# Substitutions in a minibinder against a betaproteobacterial CN hydrolase domain protein

The binder covered a face of the target built mainly from β-strands, where aromatic and aliphatic side chains lay among charged ones, bordered by loops and a short helical stretch. The target was a CN hydrolase domain-containing protein from Betaproteobacteria, and the 69-residue minibinder met it chiefly through its third and fourth helices and C-terminal tail. All structures and binding effects reported here were computed, and none was measured.

Target sequence: MSALPATETRFPGTGCLLCIAAASMANSKLTTHTRTLGPEDLPKLKQQAAELIRKKGAEAVIIEEPLVVSDLPSASQKGPNQSLKDFTALKAKYGVDKLVVFEILFLGMQRSYSSYIPTSDPKATLLGFGYLVNLSNNSFEWFAPVNIVKSSEGAWDEAPAFPGLTNAYYQTVEAGKDAFLKPLAD

Starting binder: GYYVEKIRKLAKGDKFKDLLDLLDEALDKGVTFNRYEVVDIINWINDSKLSPKEKTEVLKKLHNAYVPN

Modelled complex:
Amino acid sequence: MSALPATETRFPGTGCLLCIAAASMANSKLTTHTRTLGPEDLPKLKQQAAELIRKKGAEAVIIEEPLVVSDLPSASQKGPNQSLKDFTALKAKYGVDKLVVFEILFLGMQRSYSSYIPTSDPKATLLGFGYLVNLSNNSFEWFAPVNIVKSSEGAWDEAPAFPGLTNAYYQTVEAGKDAFLKPLAD
Amino acid sequence: GYYVEKIRKLAKGDKFKDLLDLLDEALDKGVTFNRYEVVDIINWINDSKLSPKEKTEVLKKLHNAYVPN
């Protein structure tokens, strides 16, 4: 599992420096609150994944050191189901045949803009990738993008705690966790 | 950048095959995308009218060009 990103707010569609600054100022209380939100059970994904693999009768080893995928060498073999990064050395390094990887690219709130004008309410969002690499040939045995977006069911804009969006955030984390684990549950 | 803007236009036009071809071209030329560019591209692909299978194929290819900050 890659390192978890800090929770943040993003304002897609602003486009210009002044537009970004205006969006940031207009949503500053939300950003302050979002930064207080924690990752919940996401750090436990490795243990939960290992439990699911073991339930299927396979051995599972938890790799405690963080994996930095960008530090892996470039793969020489190219193909539609091949990783560009070469994972194959990890087979000997960890004594495993396959590697499950969870990458979380974004966790927090997004609010869409057209320049200075918001075009949506803020939404809780988790974006990432889950995949299984065959370490003998560097191929993806499965690849699952994770894209969870949840709106507040009630009012979103009740500062300073934003209870509607906070609830949506926790639902997003739970749904994301389920999505990352789903290929292993089958 | 050139590839990011072209990806945006193709995603908004729901151009599945053109997206795959462009990503192949970018990979052949060693083009990479940072985390913020990848997040923007993911949002554009997810907002498109591509099927879930088509979205997965585009995002799998994009993942090969991803380099974190």

Each variant was built on, and compared with, the incumbent, meaning the best design up to that point.

## Leu27 to Ala

Binder Leu27, in the second helix, rested against target Leu84. Predicted affinity after its substitution with Ala was essentially unchanged, and the incumbent stayed. Ala27 made no lasting contact with the target, which suggested that this hydrophobic contact contributed little.

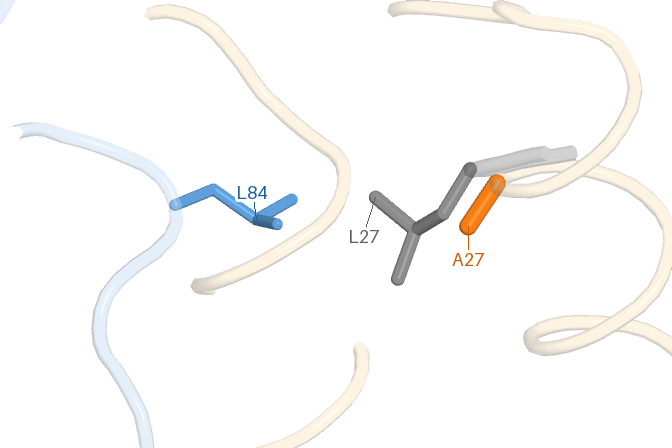
Leu27 to Ala beside target Leu84, with the old side chain in gray, the new one in orange and the target in blue. In every panel, a dashed line is a polar contact in that particular model; some don't hold up in repeat predictions, and the text doesn't count them.

## Arg35 to Ala, Asn43 to Ala and Lys60 to Leu

In the binder's third helix, Arg35 formed a salt bridge with target Glu8 and both lay against target Leu105 and hydrogen-bonded to its backbone, while Asn43 hydrogen-bonded to target Gln110. In the fourth helix, Lys60 hydrogen-bonded to target Asn81 and lay across Phe140 and Phe143.

With all three substitutions, the target was predicted to be held more weakly, and they were dropped. Neither alanine kept a steady contact, and Leu60 retained only the target's two phenylalanines. The lost polar bonds were a plausible cause, although the cost could not be assigned to one position.

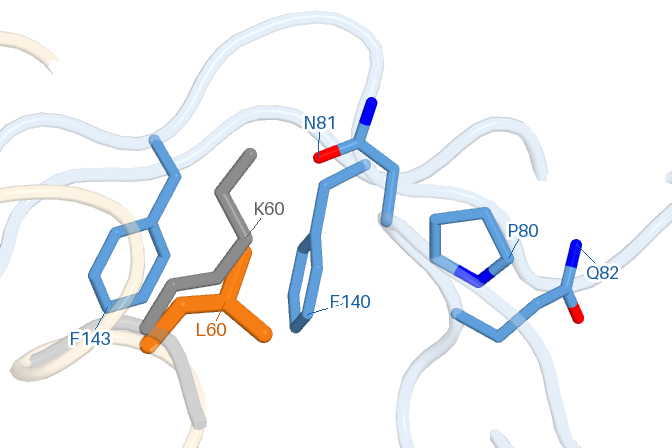
Lys60 to Leu near target Asn81, Phe140 and Phe143.

## Tyr66 to Phe

Tyr66, in the binder's tail, leaned on target Leu105. The Phe variant was expected to bind on par with the incumbent and was not adopted. Its ring made the same contact, so the hydroxyl appeared dispensable.

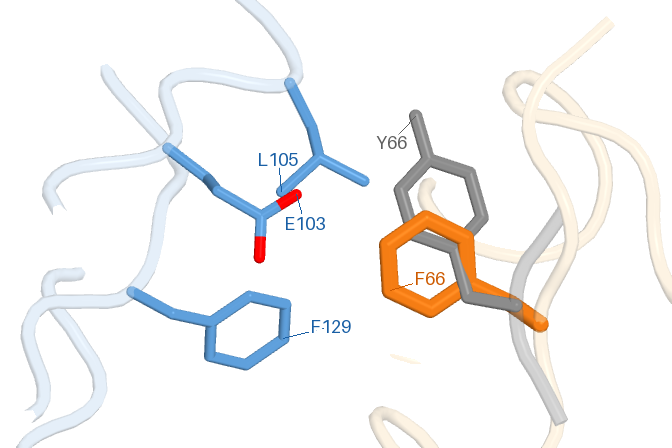
Tyr66 to Phe near target Glu103, Leu105 and Phe129.

## Val38 to Lys and Leu59 to Thr

Binder Val38 touched target Leu105, and binder Leu59 touched target Pro145. The modelled complex bearing both substitutions was looser, and the incumbent stayed. The new residues kept those partners, but binder Ile42 lost target Phe129 and binder Tyr66 lost target Leu105. Introducing a charge and a smaller, polar side chain probably disturbed packing over this hydrophobic surface, though either could have been responsible.

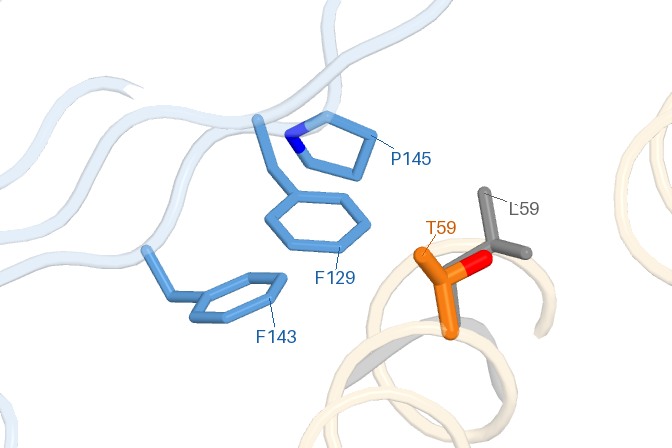
Leu59 to Thr near target Phe129, Phe143 and Pro145.

## Tyr36 to Asp and Asn64 to Phe

Binder Tyr36 lay against target Arg10. Binder Asn64 hydrogen-bonded to the backbone of target Gln82 and Leu84 and also touched Leu84. Computed affinity after the two substitutions was about the same, and neither was kept.

Asp36 formed a salt bridge with target Arg10, while Phe64 traded the hydrogen bonds for packing against target Ser83, Leu84, Lys85 and Phe140. Each exchange may have been even, or a gain at one site may have masked a loss at the other.

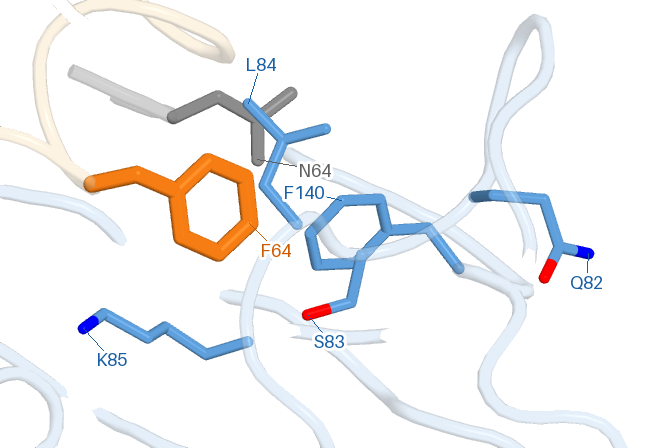
Asn64 to Phe near target Gln82, Ser83, Leu84, Lys85 and Phe140.

## His63 to Arg

His63, in the binder's fourth helix, hydrogen-bonded to target Glu103 and Tyr131 and sat against Phe129, Tyr131 and Phe143. With Arg here, the target was predicted to be held more tightly, and this variant became the incumbent.

Arg63 kept the aromatic contacts and the bond to target Tyr131, reached target Val69, and formed a salt bridge with Glu103. A long, positively charged side chain apparently suited a site where an acid lay among aromatic rings.

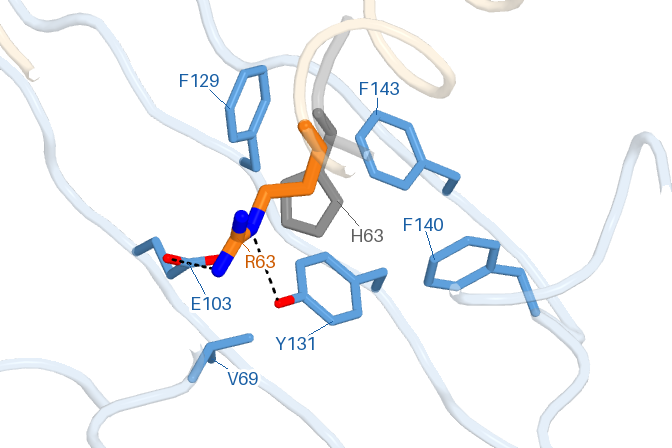
His63 to Arg among target Val69, Glu103, Phe129, Tyr131 and Phe143.

## Arg35 to Phe

Binder Arg35 still paired with target Glu8 and engaged both the side chain and backbone of Leu105. The Phe variant was expected to bind far more weakly than the incumbent and was discarded.

Phe35 lay against target Arg10, Leu105 and Phe106 but could make neither polar bond, and neighboring binder Tyr36 lost its contacts with target Glu8 and Arg10. Together with the earlier variant containing Ala35, this suggested that the site depended on arginine's charge and hydrogen bonding.

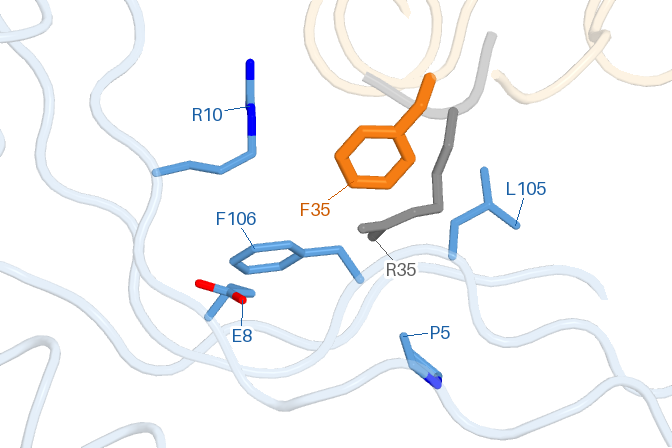
Arg35 to Phe near target Glu8, Arg10, Leu105 and Phe106.

## Ile42 to Met, Asn46 to Phe and Pro68 to Asp

Binder Ile42 covered target Leu127 and Phe129, binder Asn46 hydrogen-bonded to target Asn147, and Pro68 in the binder's tail touched target Ser70. The complex bearing all three substitutions was computed to be tighter, and they were carried forward.

Met42 additionally reached target Gly128, and Phe46 spread over target Leu127, Pro145 and Asn147. The backbone of Asp68 hydrogen-bonded to target Ser70, and binder Val38 gained target Phe129. Fuller coverage of the hydrophobic strands was a likely explanation, but the individual contributions were not separated.

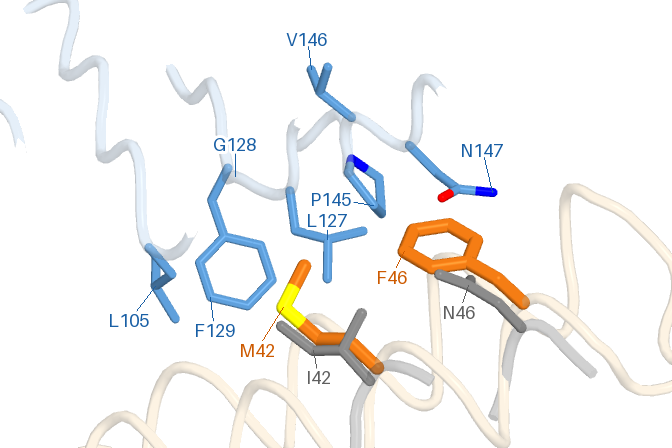
Ile42 to Met and Asn46 to Phe over target Leu127, Gly128, Phe129, Pro145 and Asn147.

## Asn43 to Ser, Lys60 to Trp and Tyr66 to Met

Binder Asn43 bonded to target Gln110, binder Lys60 engaged target Asn81, Phe140 and Phe143, and binder Tyr66 touched target Leu105. Predicted affinity after these substitutions was reduced, and the incumbent stayed.

Ser43 bonded to target Arg10 instead, Trp60 kept its neighbors without the hydrogen bond, and Met66 still reached target Leu105. Binder Thr56 lost target Phe143, binder Asn64 lost its bond to target Gln82, and binder Asp68 came close to the like-charged target Glu103. Any of these shifts might have contributed.

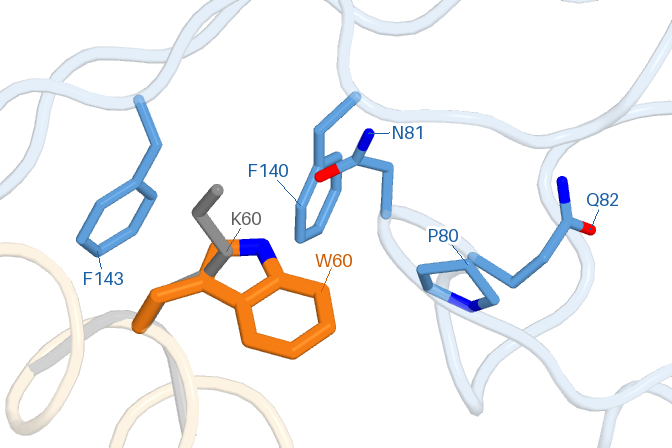
Lys60 to Trp near target Asn81, Phe140 and Phe143.

## Lys60 to Phe and Asn64 to Gln

Binder Lys60 lay along target Phe140 and Phe143 and bonded to Asn81, while binder Asn64 bonded to the backbone of target Gln82 and Leu84. With this pair of substitutions, the target was predicted to be held more tightly, and both entered the incumbent.

Phe60 packed against target Asn81 and both phenylalanines, and Gln64 preserved the backbone bonds, although binder Arg63 lost its bond to target Tyr131. The phenyl ring may have suited the aromatic patch, or the longer amide may have fitted the loop better. Leu60 and Trp60 had appeared only alongside other substitutions, so they did not settle the question.

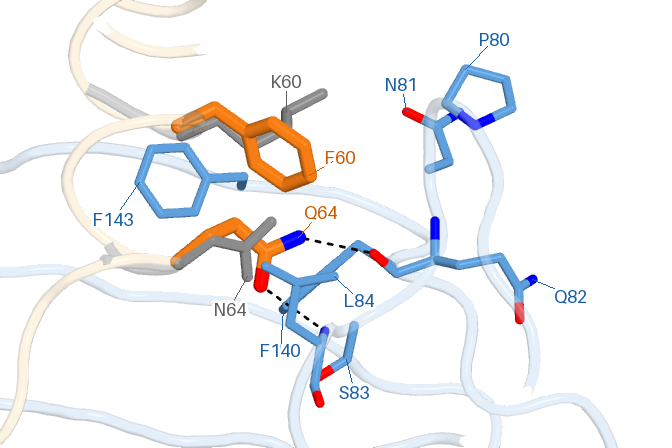
Lys60 to Phe and Asn64 to Gln near target Asn81, Gln82, Leu84, Phe140 and Phe143.

## Gln64 to Pro

Binder Gln64 hydrogen-bonded to the main chain of target Gln82 and Leu84. The Pro variant was expected to bind far more weakly and was rejected.

Pro64 lay against target Val69, Phe87, Tyr131 and Phe140, while binder Arg63 left target Glu103 for the backbone of Gly79 and Gln82. The variant containing Phe64 had given up the same hydrogen bonds without a net penalty. The likelier cause was therefore that proline distorted the helix end and displaced the arginine.

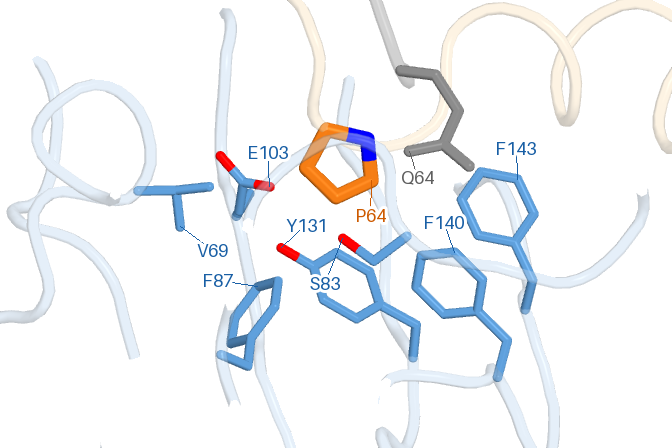
Gln64 to Pro near target Val69, Phe87, Tyr131 and Phe140.

## Val67 to Lys

Val67, in the binder's tail, rested on target Ser70. The modelled complex with Lys here was tighter, and the variant became the incumbent.

Lys67 itself only grazed target Ser70, so its own contacts did not explain the result. However, binder Asp68 now touched target Val68 and Val69 and hydrogen-bonded to the Val69 backbone, suggesting that the tail had settled into a better position.

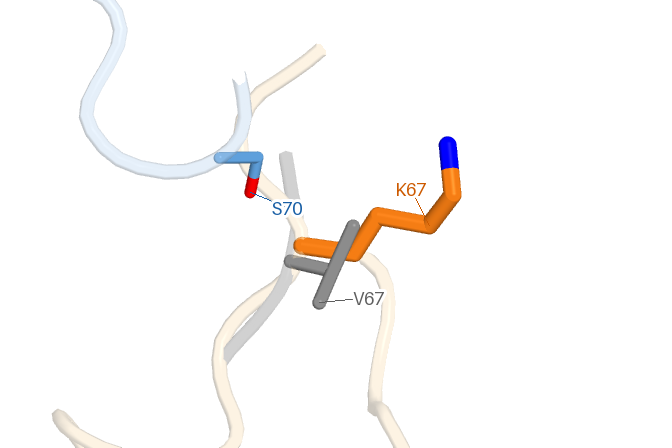
Val67 to Lys beside target Ser70.

## Met42 to His, Asn43 to His and Gln64 to Arg

Binder Met42 covered target Leu127, Gly128 and Phe129, binder Asn43 bonded to target Gln110, and binder Gln64 held the backbone of target Gln82 and Leu84. Computed affinity after these substitutions was sharply reduced, and none was retained.

His42 hydrogen-bonded to the backbone of target Gly128 and Val146, His43 only brushed target Gln110 and Asn147, and Arg64 bonded to the backbone of target Gly79 and Gln82. Meanwhile, binder Leu27, Phe46 and Arg63 lost target Leu84, Leu127 and Val69, respectively. The new bonds apparently could not compensate for the disturbed packing and the lost bond to target Gln110, though no single substitution could be blamed.

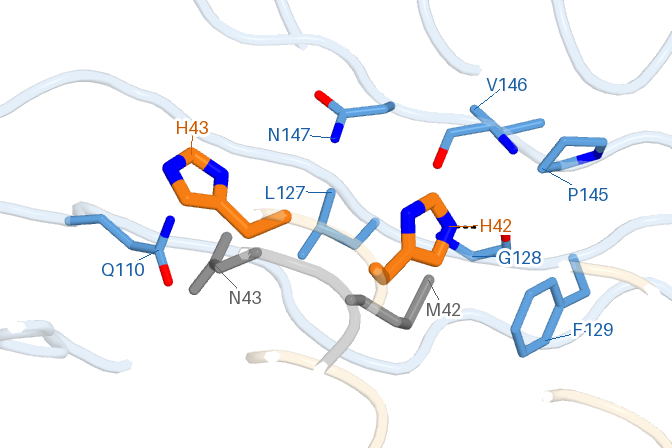
Met42 to His and Asn43 to His near target Gln110, Leu127, Gly128, Phe129 and Val146.

## Asp40 to Gln

Asp40, in the binder's third helix, formed a salt bridge with target Arg10. With Gln here, the target was predicted to be held about equally tightly, and the incumbent stayed. Gln40 scarcely reached the arginine, so the salt bridge seemed to add little, perhaps because water competed for these charges.

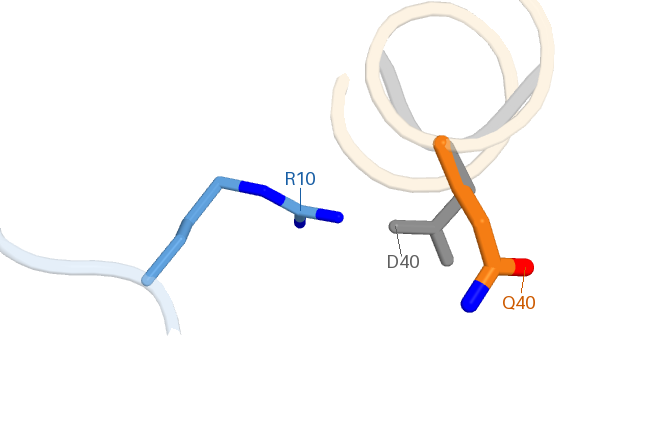
Asp40 to Gln beside target Arg10.

## Thr56 to Asn

Thr56, in the binder's fourth helix, touched target Pro145. The Asn variant was expected to bind on par with the incumbent and was not adopted. Asn56 replaced that contact with a hydrogen bond to the backbone of target Phe143, apparently an even exchange.

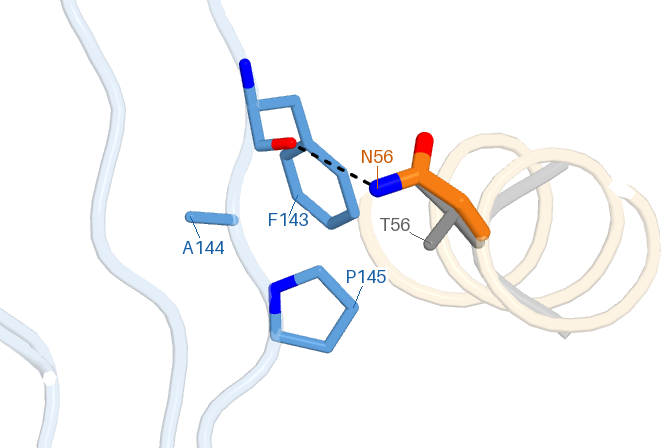
Thr56 to Asn near target Phe143, Ala144 and Pro145.

## The final design

The best design carried Met42, Phe46, Phe60, Arg63, Gln64, Lys67 and Asp68. Its interface was modelled with confidence, and it was predicted to bind far more strongly than the starting binder.

Final binder: GYYVEKIRKLAKGDKFKDLLDLLDEALDKGVTFNRYEVVDIMNWIFDSKLSPKEKTEVLFKLRQAYKDN

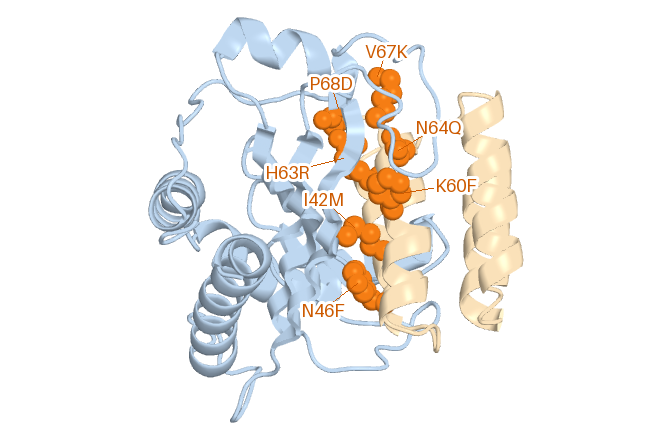
The final complex, with the target in pale blue, the binder in pale orange and the side chains that differ from the start as orange spheres.

## What the predictions favored

The clearest preferences were for arginine at binder position 35, engaging target Glu8 and the Leu105 backbone, and at position 63, pairing with target Glu103 among aromatic rings. Lysine was favored over valine at binder position 67, probably through its effect on the tail.

Evidence from combined substitutions favored hydrophobic binder residues over the target's strands: Val38 on Leu105, Met42 and Phe46 around Leu127, Leu59 on Pro145, and Phe60 on Phe140 and Phe143. It also supported binder Gln64 against the target's loop backbone and Asp68 beside target Ser70. Every variant that removed the bond between binder Asn43 and target Gln110 fared worse, although that loss was never tested alone.

The tested substitutions at binder positions 27, 40, 56 and 66, made singly, had little predicted effect. The predictions argued against phenylalanine at binder position 35, proline at 64 and, less certainly, polar or charged residues at 38, 42 and 59.